# Reading a nanobody interface on a Micrococcales HMA domain

The surface this nanobody covers is built from two helices, a short piece of strand and the neighbouring loops of an HMA domain-containing protein from Micrococcales. It offers several acidic side chains, an exposed arginine and a small nonpolar patch around a leucine and a proline.

Target sequence: MDDTALLVDGMTCVHCERAVTAELERLPQVEGVEADATSGRVRVLHSAPLNPAVVAEAIADAGYTLRSSAERPRG

Starting nanobody (VHH, 119 residues): QVQLVESGGGLVQAGGSLRLSCAASGYTDSLNVMGWYRQAPGKERELVAGISFTRDYIYYADSVKGRFTISRDNAKNTVYLQMNSLKPEDTAVYYCAARDSSSARFSYWGQGTQVTVSS

Computed backbone of the complex, before any changes:
Amino acid sequence: MDDTALLVDGMTCVHCERAVTAELERLPQVEGVEADATSGRVRVLHSAPLNPAVVAEAIADAGYTLRSSAERPRG
Amino acid sequence: QVQLVESGGGLVQAGGSLRLSCAASGYTDSLNVMGWYRQAPGKERELVAGISFTRDYIYYADSVKGRFTISRDNAKNTVYLQMNSLKPEDTAVYYCAARDSSSARFSYWGQGTQVTVSS
Repeated sequence: MDDTALLVDGMTCVHCERAVTAELERLPQVEGVEADATSGRVRVLHSAPLNPAVVAEAIADAGYTLRSSAERPRG
Repeated sequence: QVQLVESGGGLVQAGGSLRLSCAASGYTDSLNVMGWYRQAPGKERELVAGISFTRDYIYYADSVKGRFTISRDNAKNTVYLQMNSLKPEDTAVYYCAARDSSSARFSYWGQGTQVTVSS
């Protein structure tokens, strides 16, 4: 079980937190999400590695933007 | 509530192919992810591939990318794992698993089907 921290732009309220959480929980390897709209930080508990491109897609599907993280993909 | 029945396992020579099926019965509207785990003797259970029901999110373990394909039959509550270019290292019991929207963890599990790849 691994823990990954993301920084998400555009979250402004608790409804935003729920939208981000619901979308990330659709990813098969995700087992928990803790989103904080105040800081824009999202913690993701996962049983297998996250694909940064798919995570960015999920955040975009929720209506927000994934900011580069400490684990930014190359390229 | 939900029963998962796997099929398609067996013995195959290296380089061969197998197709696993997992049929969900008693299906509820709340299932949102299905996937395949595997466990070899003496190793931890590993998520091999997963597919979401309401989006096109798909996961593959690095060790199987390009060789395995997960798919879902929209007309049936059935998920498939096409396993090509099989290697002895793929030998394991393969488990189908499903998760509904009320839980962040897989709650429904099949009985497992043995896949054995001989060299």

All structures and binding changes described here are computed predictions, not measurements. Residues are numbered sequentially along each chain, not by an antibody scheme.

At the start, binder V33 in CDR1 rests against target R26 and P28, and framework L47 meets target Q29. In CDR2, binder T54, R55 and Y57 engage the target's helices, while Y59 lies against its loops. In CDR3, binder R99 hydrogen bonds to the target backbone, and A104 and R105 meet target E31. Each step makes one or more replacements in the incumbent, the best design so far, and is judged against it.

## Step 1: I51R + Y59S

The CDR2 pair I51R + Y59S is predicted to be deleterious. In the incumbent, binder I51 only grazes target P28, whereas the Y59 ring lies against target P28, Q29 and A48. The variant cannot be placed reliably on the target. Serine probably gives up much of that ring contact, and arginine may disturb the base of CDR2, but the two effects cannot be separated. The starting design stays.

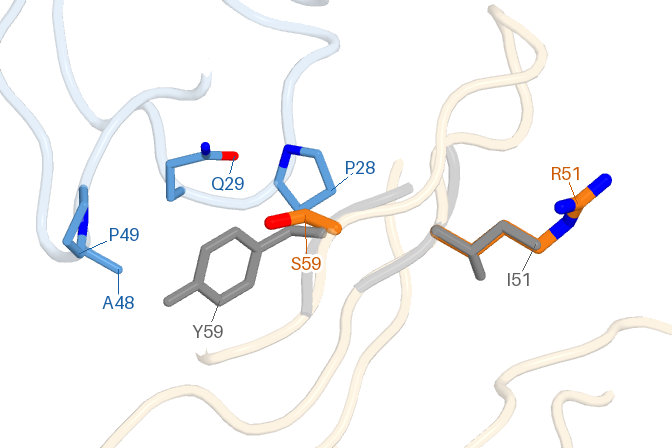
I51R + Y59S overlaid on the incumbent's pose near target P28, Q29, A48 and P49, with old side chains gray, new ones orange and target residues blue. Only one of the repeated predictions is pictured each time, with dashes for its possible hydrogen bonds; the discussion ignores those that don't recur across predictions.

## Step 2: F53L

With F53L in CDR2, the modelled interaction gets stronger. Neither phenylalanine nor leucine keeps a steady contact with the target here, so direct contacts do not explain the gain. Nearby, binder R55 now leans against target R26, which may mean that the smaller side chain lets the loop settle differently. F53L is carried forward.

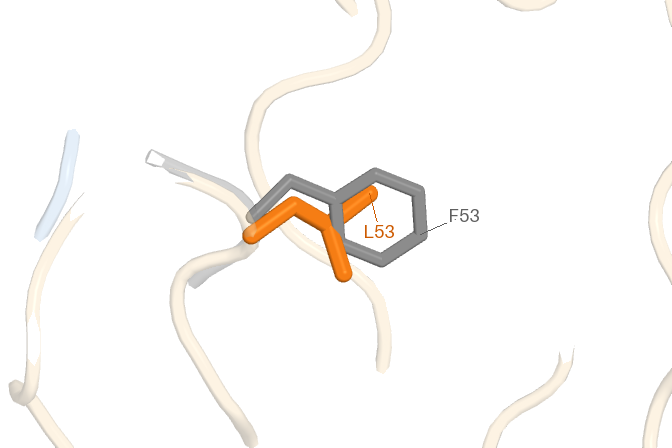
F53L on the binder, with no target residue near enough to be drawn.

## Step 3: G50E

Predicted affinity is far lower after G50E. Binder G50, at the start of CDR2, makes only glancing contact with target P28, and the glutamate variant has no dependable binding geometry. A glycine can matter for the room it leaves: a side chain here probably intrudes on space that the target loop needs. The replacement is dropped.

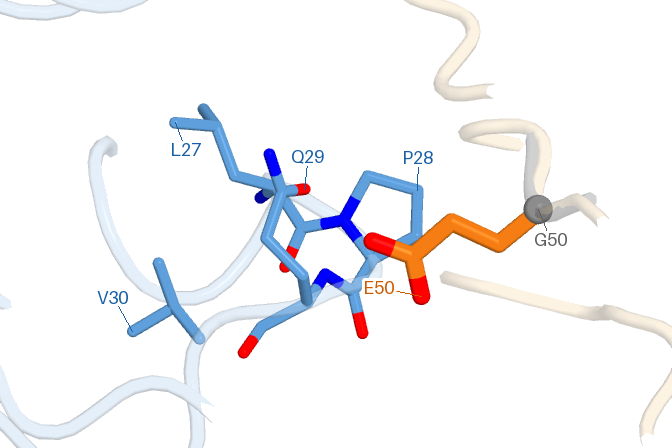
G50E superimposed on the incumbent's pose, beside target L27, P28, Q29 and V30.

## Step 4: F106P

F106P in CDR3 makes predicted binding much weaker. Binder F106 merely brushes target P28, so that contact alone hardly accounts for a variant with no well-defined placement. Proline removes an aromatic ring and a backbone NH while restricting the chain's angles, and any of these could reshape CDR3. The incumbent keeps F106.

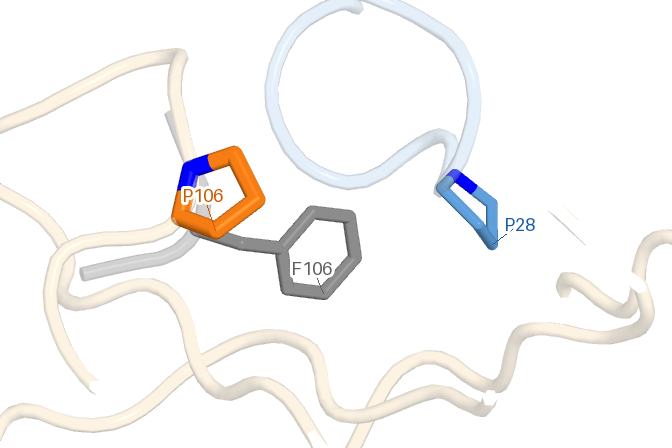
F106P next to target P28.

## Step 5: S52T + T54I

Combining S52T + T54I in CDR2 is predicted to be strongly deleterious. Binder S52 sits at the fringe of target R26 and P28, and binder T54 hydrogen bonds to R26. No trustworthy complex emerges for the variant. Isoleucine lacks the hydroxyl of T54, while threonine adds a methyl branch at position 52, so a lost hydrogen bond, crowding or both could be responsible. Neither replacement is kept.

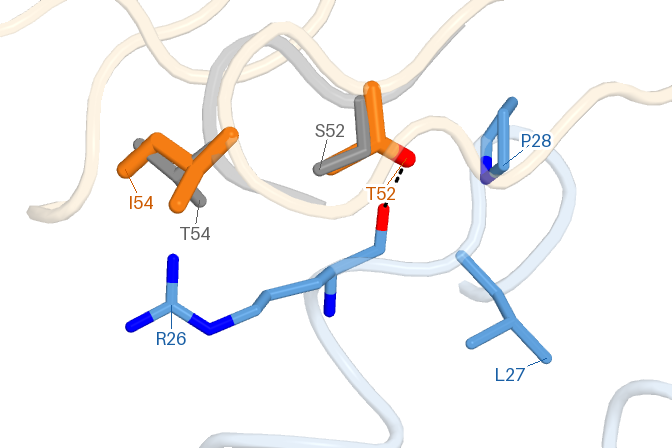
S52T + T54I alongside target R26, L27 and P28.

## Step 6: R99N

The modelled interaction gets much weaker with R99N in CDR3. In the incumbent, binder R99 hydrogen bonds to the backbone of target E25, L27 and P28 and rests against P28. The variant's position on the target is uncertain. Backbone carbonyls at the end of a helix suit a positively charged donor, and asparagine, although it can donate hydrogen bonds, is neutral and probably too short. The incumbent stands.

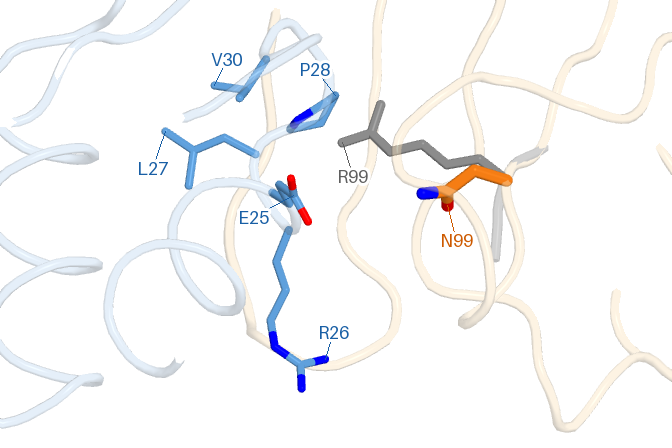
R99N laid over the incumbent's pose, with target E25, R26, L27, P28 and V30.

## Step 7: R99K

Predicted affinity is higher with R99K. Like arginine, binder K99 hydrogen bonds to the backbone of target E25 and L27 and lies against P28, but here it bonds to the backbone of V30 in place of P28. Binder R105 also gains close contact with target E31. Lysine preserves the positive charge and most of the reach, and its compact ammonium tip may fit among the carbonyls better than a broad guanidinium group. R99K joins F53L in the incumbent.

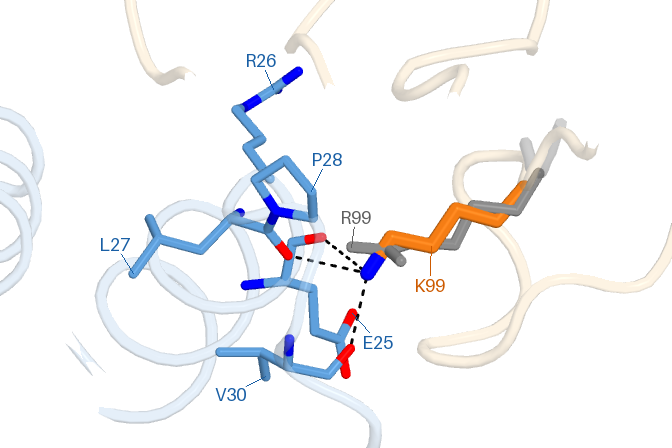
R99K among target E25, R26, L27, P28 and V30.

## Step 8: Y57R

Y57R in CDR2 weakens predicted binding. Binder Y57 hydrogen bonds to target E23 and D61 while nestling against R26, L27, V54, E57 and A58. Arginine forms salt bridges with the same acids, but of that packing it retains only L27 and A58. Binder R55 also gains contact and a salt bridge with target D61. The added charge pairs apparently do not repay the loss of the ring's broad fit, perhaps because charged groups are costly to take out of water. Y57 stays.

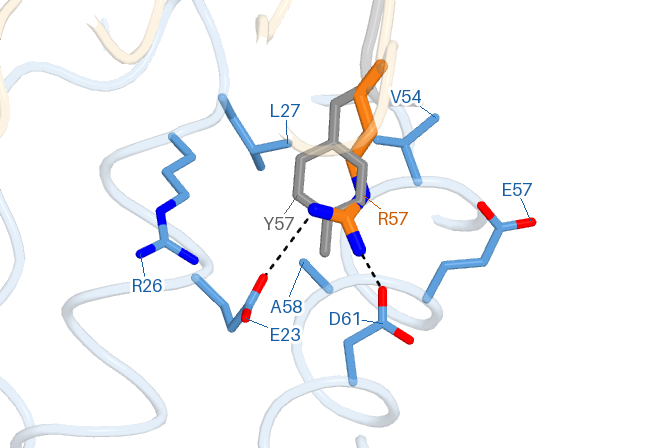
Y57R with target E23, R26, L27, V54, E57, A58 and D61.

## Step 9: S52I

After S52I, predicted affinity is much lower. The small binder serine lightly contacts target R26 and P28, and with isoleucine no convincing bound arrangement is found. The likely problem is a bulky, branched side chain in a narrow gap. That would also fit step 5, although S52T was not tried alone. The variant is discarded.

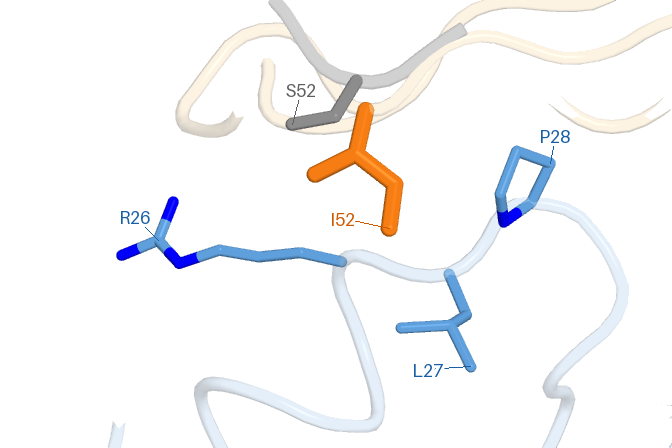
S52I overlaid on the incumbent's pose, facing target R26, L27 and P28.

## Step 10: K99L

K99L is predicted to be highly deleterious. Binder K99 ties into the backbone of target E25, L27 and V30 and lies along P28, whereas the leucine variant has no reliable placement. Leucine could in principle cover a proline, but its side chain donates no hydrogen bonds. Nonpolar contact alone seems insufficient here, and lysine is retained.

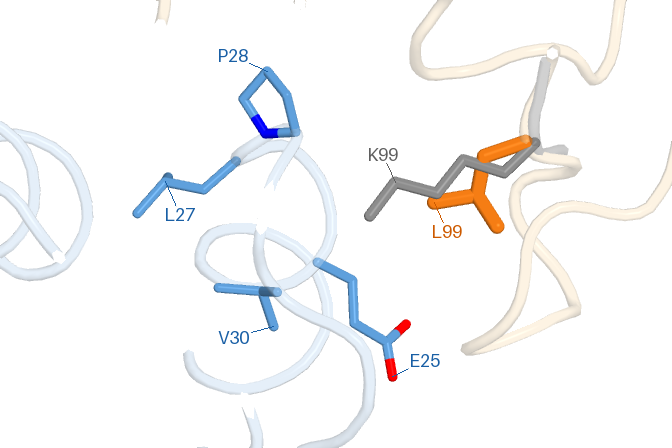
K99L superimposed on the incumbent's pose, near target E25, L27, P28 and V30.

## Step 11: K99Y

With K99Y, predicted binding is far weaker. The variant cannot be positioned with any certainty, so nothing is seen to replace the lysine's bonds to the backbone of target E25, L27 and V30. Tyrosine has length and a hydroxyl, but it is rigid, wide and uncharged. The variants at binder position 99 together suggest a need for a flexible chain with a positive tip. The incumbent is unchanged.

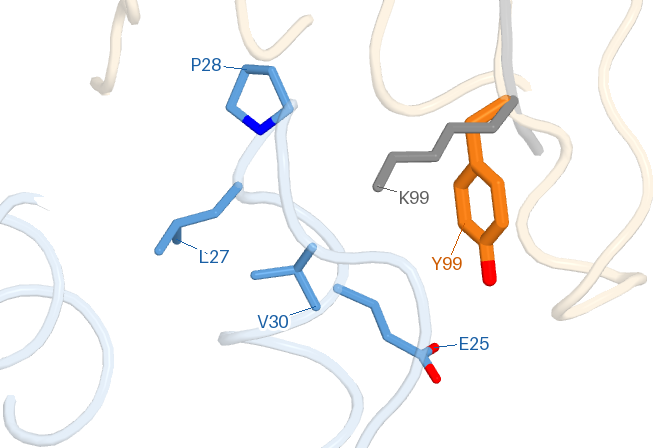
K99Y laid over the incumbent's pose, with target E25, L27, P28 and V30.

## Step 12: V33I

The CDR1 replacement V33I lowers predicted affinity. Binder V33 sits against target R26 and P28, and isoleucine keeps both while also reaching L27. However, binder L47 loses its contact with target P28. The extra carbon may nudge the target loop away from the framework, so that a local gain costs a better fit elsewhere. Valine stays.

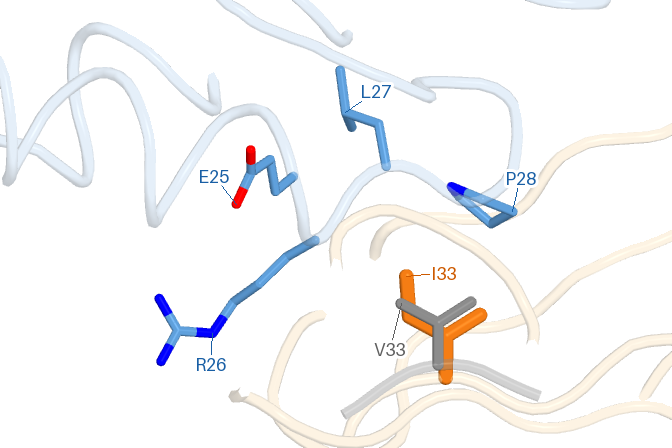
V33I beside target E25, R26, L27 and P28.

## Step 13: V33N

The modelled interaction gets weaker with V33N. Asparagine trades valine's packing against target R26 and P28 for a hydrogen bond to the backbone of target E25. Binder D56 gains a salt bridge with target R26, and binder R55 is no longer close to that like charge. Against this, R55 loses its salt bridge with target E23, and binder L47 again parts from target P28. Both replacements at position 33 suggest that valine's shape helps seat the target loop, and V33 is kept.

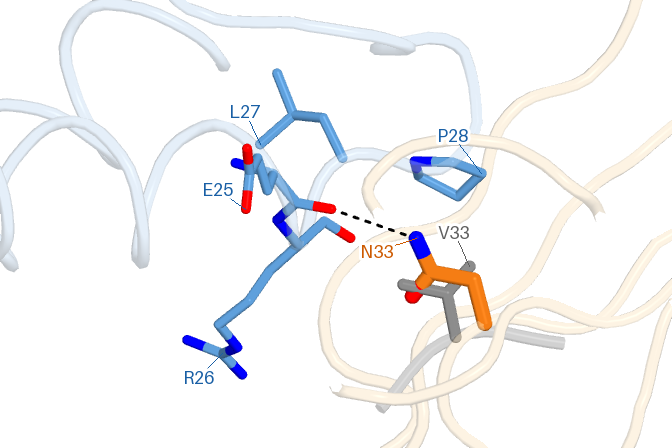
V33N with target E25, R26, L27 and P28.

## Step 14: S52A + S101Y

S52A + S101Y, spanning CDR2 and CDR3, is predicted to be beneficial. Where binder S52 only skims target R26 and P28, alanine settles against R26. Binder S101 has no lasting target contact, and tyrosine there just reaches R26. A small nonpolar group plausibly suits the aliphatic part of that arginine without the crowding suspected for isoleucine. Neither replacement is tried alone, so the credit belongs to the pair, and both enter the incumbent.

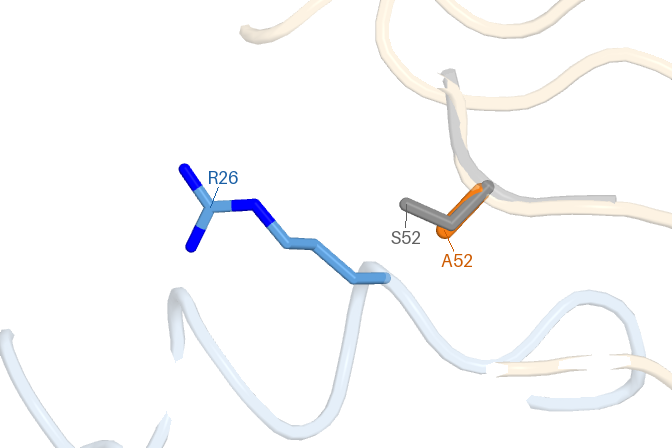
S52A next to target R26.

## Step 15: G50P + Y57H

Predicted binding becomes much weaker with G50P + Y57H. In the incumbent, binder G50 lies at the edge of target P28, and binder Y57 links target E23 and D61 while covering the surface between the helices. The variant yields no credible binding mode. Proline may crowd the target loop or distort CDR2, and the shorter histidine may fail to span the tyrosine's site, but their shares are unknown. Both are dropped.

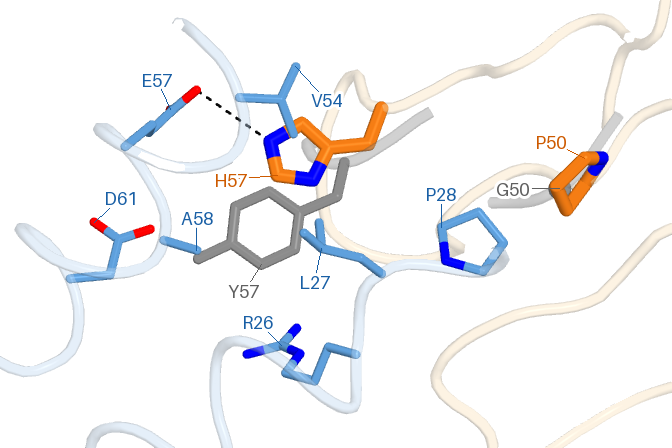
G50P + Y57H with target R26, L27, P28, V54, E57, A58 and D61.

## Step 16: G50N

G50N sharply lowers predicted affinity. Binder G50 has only its faint contact with target P28, yet the asparagine variant has no well-supported position on the target. Since asparagine is neutral, charge is unlikely to be the whole explanation for G50E. Lack of space, or a backbone shape that favors glycine, fits every replacement tried here. G50 remains.

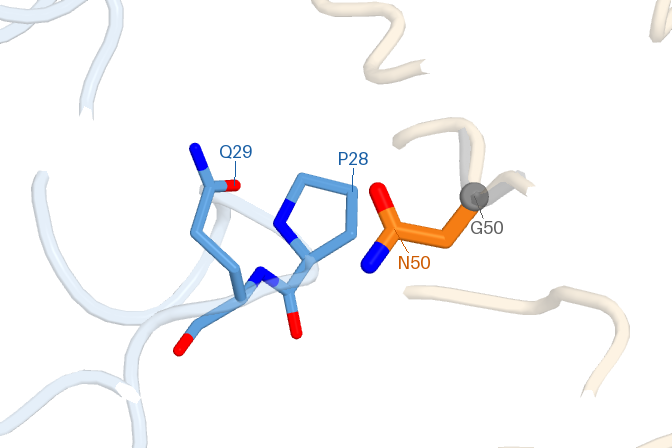
G50N overlaid on the incumbent's pose, beside target P28 and Q29.

## The resulting design

The best design is the incumbent from step 14, carrying S52A + F53L + R99K + S101Y. Its predicted binding is far stronger than that of the start, and its interface is modelled with confidence.

Final sequence: QVQLVESGGGLVQAGGSLRLSCAASGYTDSLNVMGWYRQAPGKERELVAGIALTRDYIYYADSVKGRFTISRDNAKNTVYLQMNSLKPEDTAVYYCAAKDYSSARFSYWGQGTQVTVSS

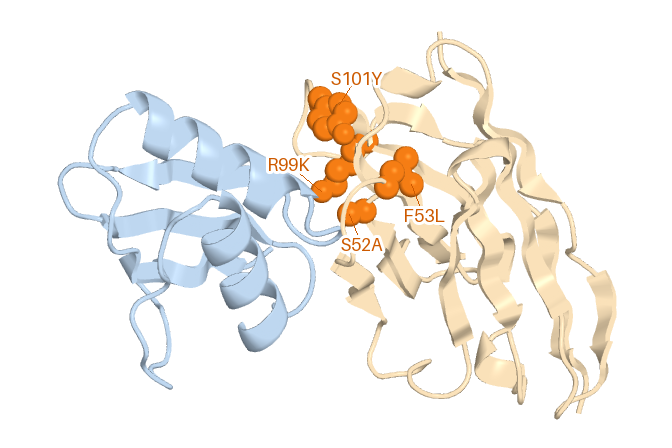
The whole final complex, with the target pale blue, the binder pale orange and the side chains of S52A + F53L + R99K + S101Y as orange spheres.

## What this target wants from a binder

The predictions favor a close fit around the target stretch from E25 to V30. Binder position 99 needs a long, positively charged donor for that backbone, with lysine ahead of arginine. Position 57 is best served, among the residues tried, by tyrosine, which combines broad packing with hydrogen bonds to target E23 and D61. Position 33 prefers the compact, nonpolar valine against target R26 and P28.

Small residues are favored where the chains approach closely: glycine at binder position 50 and alanine or serine at 52, with alanine's advantage seen only alongside Y101. Leucine at 53 seems to help indirectly. Binder L47 and Y59 cover target P28 and Q29, binder T54 bonds to target R26, and binder R55 and R105 pair with target E23 and E31 respectively, though no step isolates their contributions.

The predictions argue against side chains at binder position 50, bulk at 52, uncharged residues at 99, a larger or polar residue at 33, and proline at 106. Even on this acidic surface, they favor keeping the well-fitted ring of binder Y57 over exchanging it for more salt bridges.